# An antibody Fv against an AsnC/Lrp ligand-binding domain

The surface covered by this Fv combines a helix, several strands and their adjoining loops, and offers both hydrophobic side chains and exposed backbone. It belongs to a Chloroflexota transcription regulator containing an AsnC/Lrp ligand-binding domain. Nothing here is measured: all structures and effects on binding are computed.

Target sequence: MSKKAYLLIESEPGSTSQLISDLASVKEVVAGGVCEGGPYDFIAEIEVEDVDELGNLITKVVHPIKGIDRTVTCISIE

Starting design: VH: QVQLVQSGAELKKPGSSVKVSCKASGYTYKVGFMNWVKQAPGQGLEWIGRIIPVFDYTHYNQDFKDKATLTVDKSTNTAYMELSSLRSEDTAVYYCARQRGFYLADWGQGTLVTVSS VL: DIQMTQSPSTLSASVGDRVTITCKASENINNVLSWYQQKPGKAPKLLIYGANKLQTGVPSRFSGSGSGTDFTLTISSLQPDDFATYYCGQFLGRPATFGQGTKVEVK

Structure prediction before any mutation:
Amino acid sequence: MSKKAYLLIESEPGSTSQLISDLASVKEVVAGGVCEGGPYDFIAEIEVEDVDELGNLITKVVHPIKGIDRTVTCISIE
Amino acid sequence: QVQLVQSGAELKKPGSSVKVSCKASGYTYKVGFMNWVKQAPGQGLEWIGRIIPVFDYTHYNQDFKDKATLTVDKSTNTAYMELSSLRSEDTAVYYCARQRGFYLADWGQGTLVTVSS
Amino acid sequence: DIQMTQSPSTLSASVGDRVTITCKASENINNVLSWYQQKPGKAPKLLIYGANKLQTGVPSRFSGSGSGTDFTLTISSLQPDDFATYYCGQFLGRPATFGQGTKVEVK
Repeated sequence: MSKKAYLLIESEPGSTSQLISDLASVKEVVAGGVCEGGPYDFIAEIEVEDVDELGNLITKVVHPIKGIDRTVTCISIE
Repeated sequence: QVQLVQSGAELKKPGSSVKVSCKASGYTYKVGFMNWVKQAPGQGLEWIGRIIPVFDYTHYNQDFKDKATLTVDKSTNTAYMELSSLRSEDTAVYYCARQRGFYLADWGQGTLVTVSS
Repeated sequence: DIQMTQSPSTLSASVGDRVTITCKASENINNVLSWYQQKPGKAPKLLIYGANKLQTGVPSRFSGSGSGTDFTLTISSLQPDDFATYYCGQFLGRPATFGQGTKVEVK
């Protein structure tokens, strides 16, 4: 029923704690953590009822968060 | 409700290694973000690291970077932590904990690792 | 690393007392703060997340408040089941850190 996706985030330097605070208020974000050693600064795990809701979540809720430079979405096909 | 069942207590000698397991059960979805926490006798809680199995990505506390190795067997939904080059200060209870949001929602029962010569 | 300092380290209380435990972060963690309860020989149990949100199944006598660096866990009317050690934890991932714990013991 629900679908899982992962959001790979590049963030502006010094914005990580506010980014985490903002993501913590998004109910569809079911986990998240700082990355070290990769091209991305943060990974968020997202659960939605269907894939169509994912696009709206990303564009209307996630992308407006200050401090995000770039995102890549990986949709689980399982 | 998620249940995390860890392997049993271990008695080890200095210089050896140990691999602690943490099997997730009680619901059907795969392990997402799994964390490990150390509690030395009479002490508080110390975060070891986290693994995200989908990307096989790990993030370690710098203090454990050369001590702990985190893996997940996706086919059995079981997380593992291996501790190498055991020393007496590695004696502790080790917990696995499933992350929700930005907090540790579900904890395993703990595995006592005792290192003595 | 973000240091989390709890006070008091030990607190003696009676059933029915209002109990207040504080947690101070060495730098701003916004509201990314959680509280855990641990009884001897048992794993920690999540009580509060996001500084003030009650985990499902946790009695309403538990509450959390604060943001930034100063946080409080309150037990409005202590029950026998509440004698335990309490930890705050921050989960910003650099690394995650916990307070040293507050033992609430029978007076």

Binder residues are marked VH or VL, and unmarked residues belong to the target. Numbering is sequential along each chain and follows no antibody scheme. Each round applies swaps to the current lead, the best design so far, and is judged against it.

## 1. VH G32S + VH R100K

VH G32S + VH R100K leaves predicted affinity about level. In CDR-H1, glycine only grazes Y6 and E45, whereas serine hydrogen-bonds to E45. In CDR-H3, lysine keeps arginine's charge and its faint contact with V30. Nearby, VH F102 gains packing against V29, while VL V32 loses I20. The new bond brings no evident net benefit, and the starting design remains the lead.

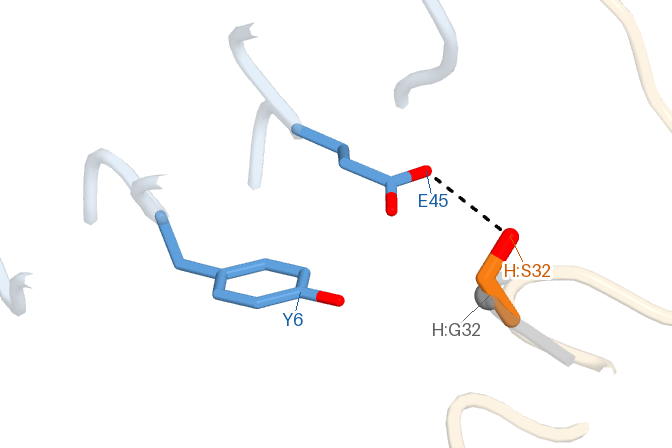
VH G32S beside Y6 and E45, with the old side chain gray, the new one orange and target residues blue. Each close-up shows one of several predicted models, with close polar atoms joined by dashes; the text goes by what most predictions agree on, which may be fewer bonds.

## 2. VH G101D + VL N30G

With VH G101D + VL N30G, computed binding goes down sharply. VH G101 in CDR-H3 pairs its backbone with those of V30 and G32; aspartate keeps the V30 bond and rests against that residue, but loses G32. In CDR-L1, glycine gives up the asparagine's bond to the S17 backbone and most of its contact with S21. VH R50 also loses its bond to V34. Both swaps remove interactions, so the cost cannot be assigned to either, and neither is kept.

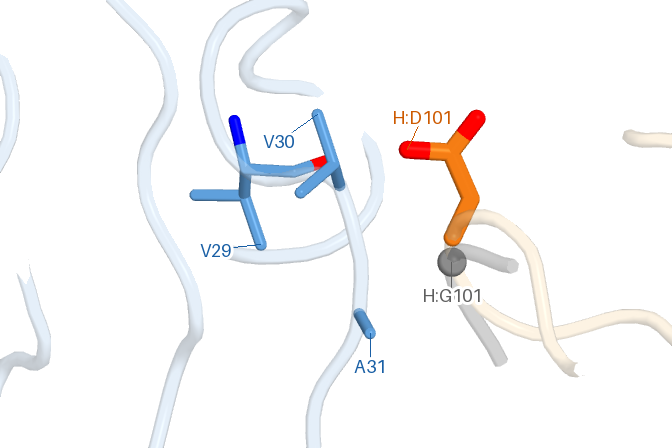
VH G101D near V29, V30 and A31.

## 3. VH G101L

VH G101L is expected to reduce affinity greatly and is discarded. Glycine's backbone bonds to V30 and G32 give way to a complex that cannot be modelled with confidence. One possible reason is that a branched, nonpolar side chain sits poorly against the target's polar backbone, but there are no reliable new contacts to confirm this.

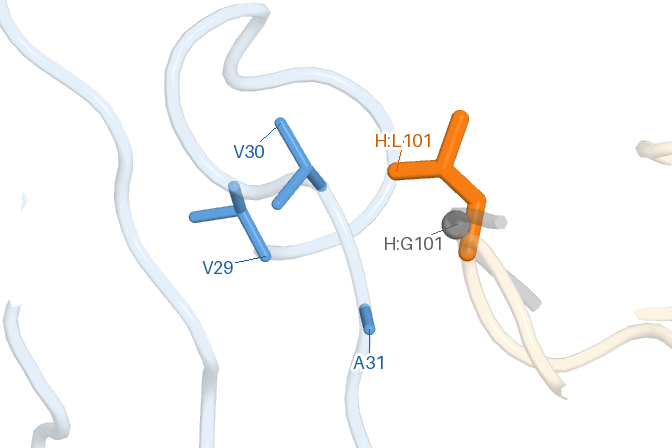
VH G101L at V29, V30 and A31.

## 4. VH Q99Y

Predicted affinity falls steeply with VH Q99Y. The CDR-H3 glutamine hydrogen-bonds to the backbone of G32, a strand residue with no side chain to obstruct the approach. With tyrosine, the Fv's placement becomes uncertain. The rigid ring probably cannot reproduce the flexible amide's bond in the available space, so glutamine stays.

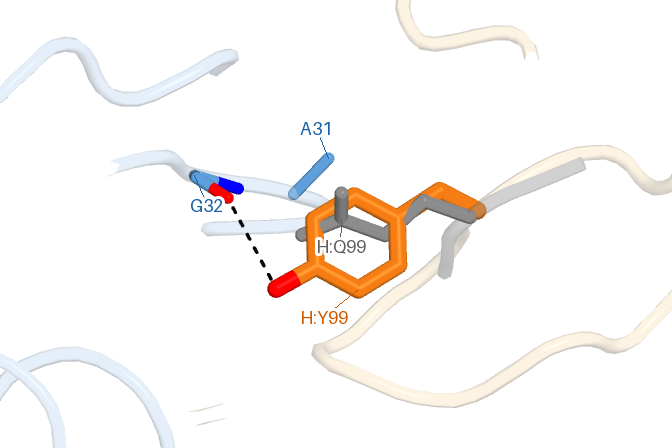
VH Q99Y next to A31 and G32.

## 5. VH Y57T

VH Y57T is expected to hurt binding. The CDR-H2 tyrosine lies against C35 and I43 and bonds to the E36 backbone, while threonine holds no lasting contact. Neighbours suffer too: VH F33 loses E45, VH I52 loses I43 and VH F55 loses C74. Threonine appears too short to reach this patch, and the lead is unchanged.

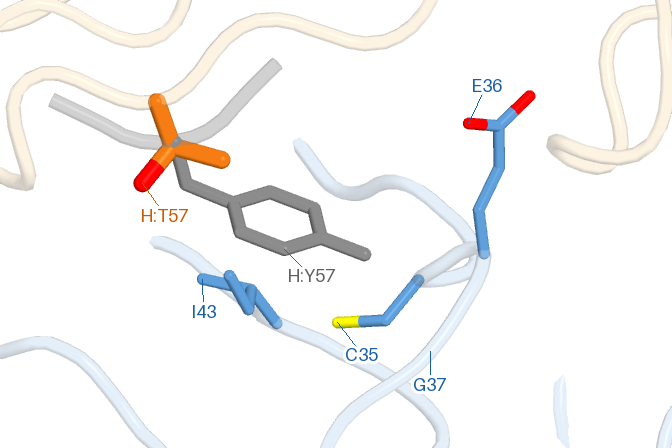
VH Y57T with C35, E36, G37 and I43.

## 6. VH R100K

On its own, VH R100K makes little difference to computed binding. Both long, positive side chains merely brush V30, so arginine's guanidinium group seems to have no special role. Together with round 1, this suggests that VH G32S is also roughly neutral. The lead retains arginine.

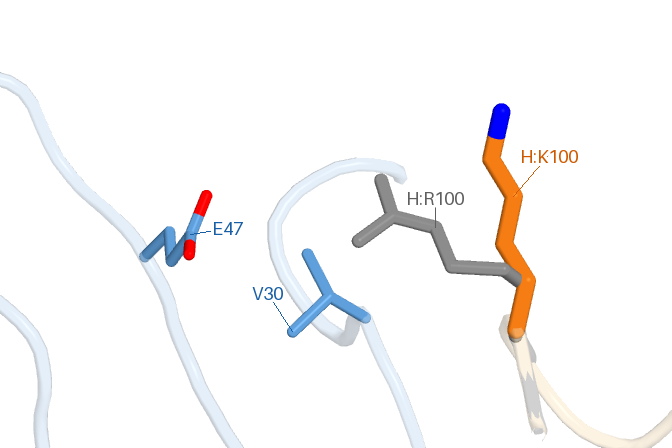
VH R100K in the vicinity of V30 and E47.

## 7. VH F102M

Predicted affinity holds about steady with VH F102M. The CDR-H3 phenylalanine fits between helix and strands, touching I20, L23, A24, G32 and F42. Methionine keeps I20, G32 and F42; meanwhile VL N30 gains a hydrogen bond to Q18 and VL V32 loses I20. A flexible hydrophobic chain can apparently stand in for the ring, but offers no advantage and is not adopted.

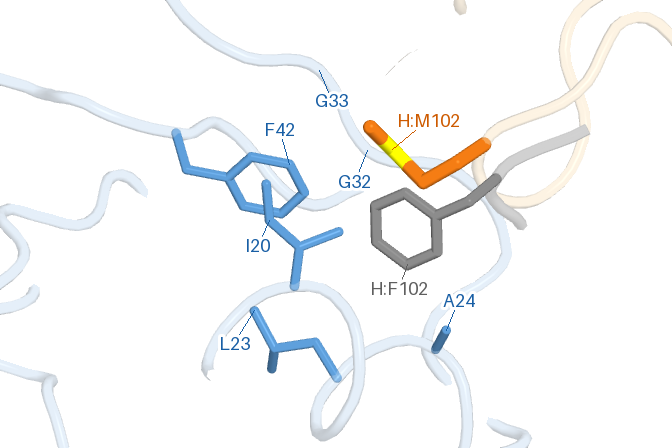
VH F102M among I20, L23, A24, G32, G33 and F42.

## 8. VH G101K

With VH G101K, predicted affinity rises, and this design becomes the current lead. Lysine keeps the backbone pairing with V30, loses that with G32, and lies along V30 while adding hydrogen bonds to the backbones of V26 and V29.

These loop residues follow the helix, and backbone carbonyls in such a place make good partners for an ammonium group. Reach and positive charge together may explain the gain, since leucine cannot donate such bonds and aspartate is short and oppositely charged.

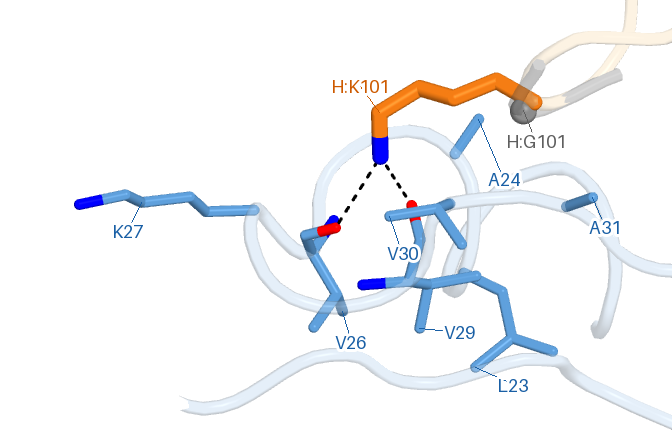
VH G101K alongside L23, A24, V26, K27, V29, V30 and A31.

## 9. VH K30D + VL V32I

VH K30D + VL V32I is expected to enhance affinity, and both swaps join VH G101K in the current lead. In CDR-H1, a lysine that hardly reaches Y6 becomes an aspartate that forms a salt bridge with K4, although it also sits near the like charge of E45. In CDR-L1, valine only skims S21 and A24 at this stage, whereas the larger isoleucine packs against I20. VH F55 loses its packing with Y6 and I43. Charge pairing and better hydrophobic filling are both plausible contributors, but neither swap is tested alone.

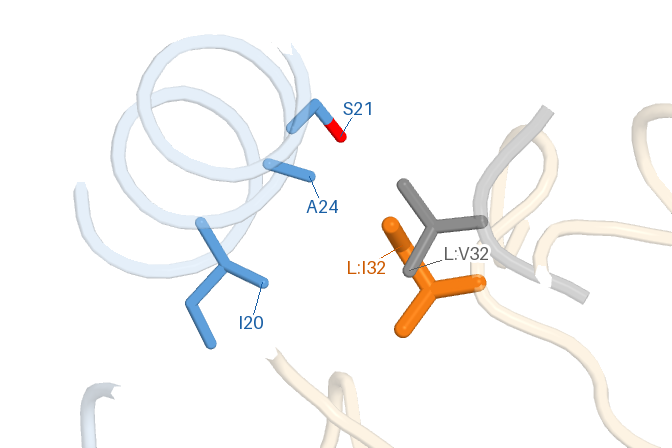
VL V32I facing I20, S21 and A24.

## 10. VL L92H

Computed binding goes down with VL L92H. The CDR-L3 leucine covers S17 and I20 on the helix. Histidine still touches S17 and bonds to its backbone, but loses I20, while VH F55 picks up Y6 and C74. Nonpolar cover for I20 seems worth more than the added hydrogen bond, and leucine is retained.

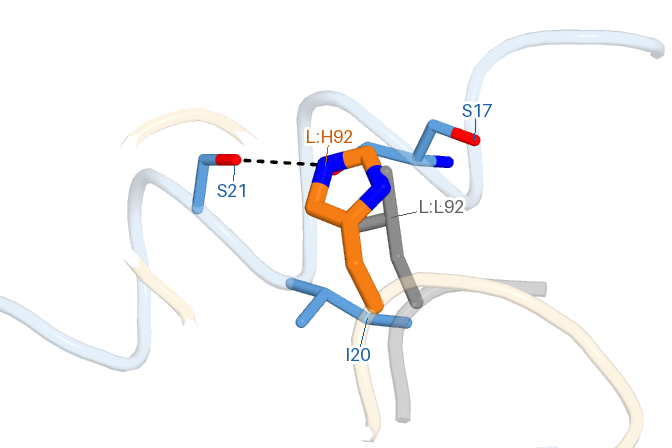
VL L92H by S17, I20 and S21.

## 11. VH Y57F

VH Y57F is expected to reduce affinity and is set aside. Both rings pack against C35 and I43, and in the current lead the tyrosine no longer shows its E36 bond. VH K101 loses packing with A24, while VH R50 and VH F55 gain contacts. These shifts do not clearly explain the result, but with round 5 it suggests that the hydroxyl matters as well as the ring.

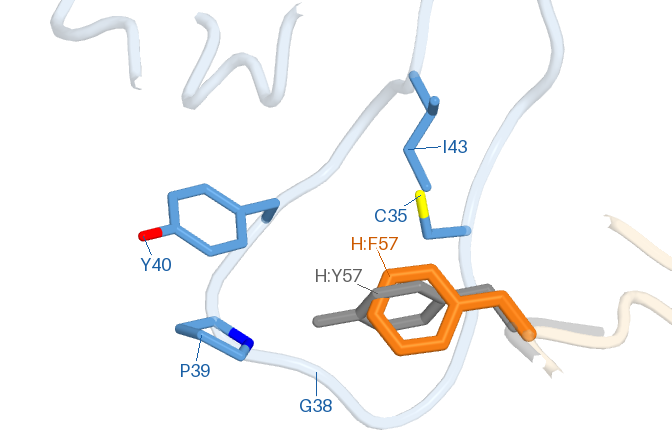
VH Y57F with C35, G38, P39, Y40 and I43.

## 12. VL F91Y

Predicted affinity falls with VL F91Y, so the lead stands. The CDR-L3 phenylalanine has only a glancing contact with I20, and tyrosine has no stable target contact. VH F33 and VH Y57 both lose I43, although VH Y57 regains its E36 bond and VH F55 returns to Y6 and I43. The effect may be indirect, with this residue helping to position the surrounding loops.

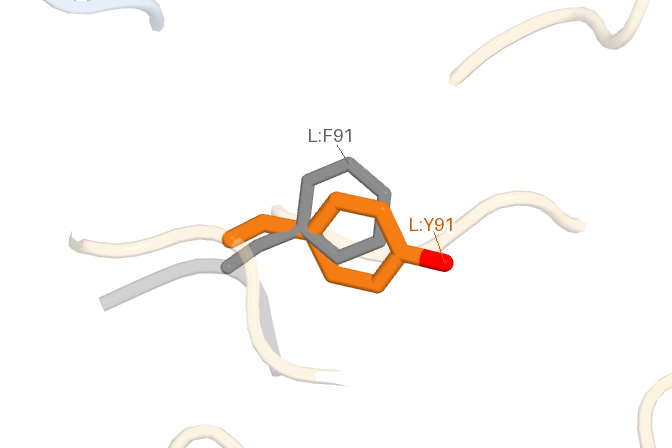
VL F91Y, with no target residue close enough to be drawn.

## 13. VH F55L

VH F55L is expected to hurt binding and is not carried forward. In the current lead, this CDR-H2 phenylalanine lightly touches L8 and C74, whereas leucine packs against Y6 and I43. VH Y57 and VH H59 gain bonds to the target backbone, but VH H59 loses packing with V34 and VL N30 loses its bond to S21. The contacts give no clear reason for the decline, showing that closer packing at one position need not improve the whole.

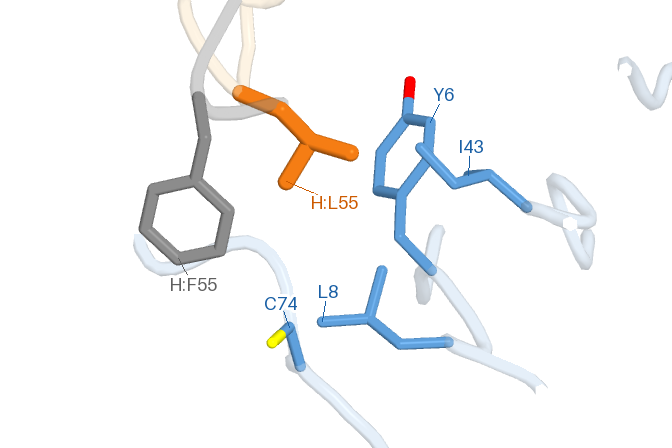
VH F55L against Y6, L8, I43 and C74.

## 14. VH R100A + VL F91M

Computed binding goes down a long way with VH R100A + VL F91M, and the pair is dropped. Alanine, like arginine, just brushes V30, and methionine loses phenylalanine's slight hold on I20. VL N30 trades its bond to S21 for one to the S17 backbone. Such small changes hardly account for the loss, which might instead reflect the missing positive charge or weaker support for the CDR3 loops.

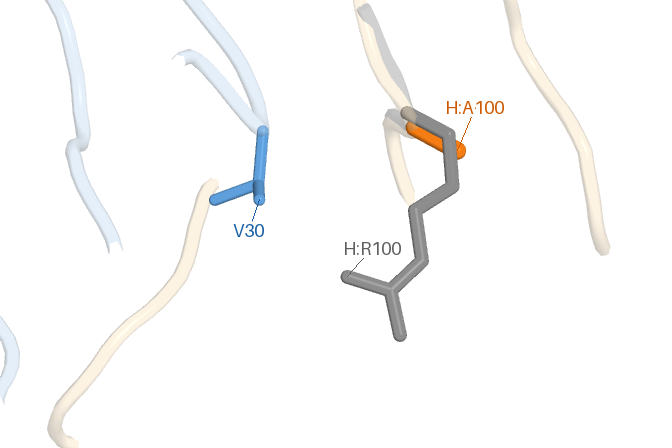
VH R100A beside V30.

## 15. VL F91M

With VL F91M alone, predicted affinity falls, though less than for the preceding pair, implying that VH R100A adds a cost there. Methionine grazes I20 much as phenylalanine does. VH K101 loses packing with A24, while VH F55 and VL N30 gain some. As with tyrosine, direct contacts explain little, consistent with a supporting role for the phenylalanine, which stays.

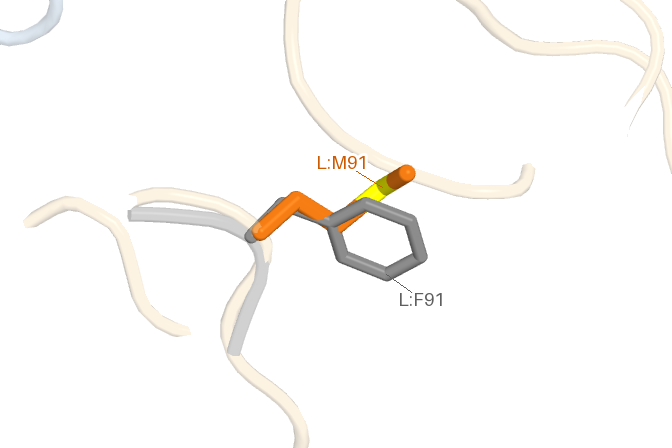
VL F91M, with no target residue near enough to appear.

## The resulting design

The best design is the lead from round 9, carrying VH K30D + VH G101K + VL V32I. Its predicted affinity is far above that of the starting design, and its interface is modelled with confidence.

Final design: VH: QVQLVQSGAELKKPGSSVKVSCKASGYTYDVGFMNWVKQAPGQGLEWIGRIIPVFDYTHYNQDFKDKATLTVDKSTNTAYMELSSLRSEDTAVYYCARQRKFYLADWGQGTLVTVSS VL: DIQMTQSPSTLSASVGDRVTITCKASENINNILSWYQQKPGKAPKLLIYGANKLQTGVPSRFSGSGSGTDFTLTISSLQPDDFATYYCGQFLGRPATFGQGTKVEVK

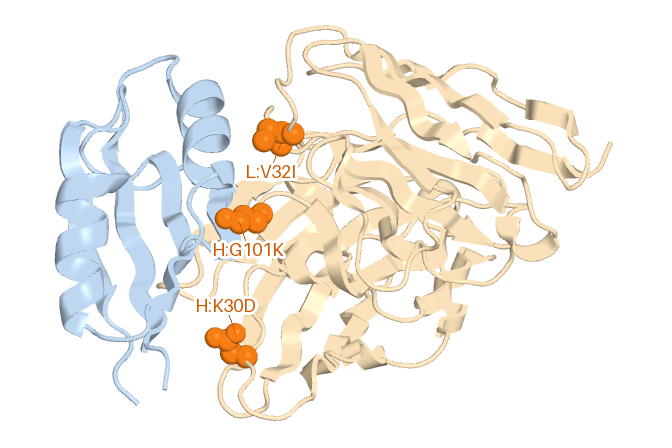
The whole final complex, with the target pale blue, the binder pale orange and side chains that differ from the start as orange spheres.

## What this target wants from a binder

The predictions favor a CDR-H3 that engages the target's backbone: glutamine at VH 99 for G32, and lysine at VH 101 for A24, V26 and V29, alongside backbone pairing with V30. VH 102 suits a large hydrophobic side chain, phenylalanine or methionine, reaching I20 and F42.

Across the strands, the modelled interface rests on VH F33, VH I52 and VH Y57 around I43, with VH V54 on Y6. On the helix, it favors nonpolar cover for I20 from VL L92 and VL I32, flanked by hydrogen bonds from VL N30 to S21 and VL R94 to T16. Aspartate at VH 30 complements K4, although its benefit is seen only together with VL V32I.

The predictions argue against leucine and probably aspartate at VH 101, tyrosine at VH 99, histidine at VL 92, and threonine or phenylalanine at VH 57. They also favor keeping phenylalanine at VH 55 and VL 91 and a long positive side chain at VH 100, even though all three make little direct contact with the target.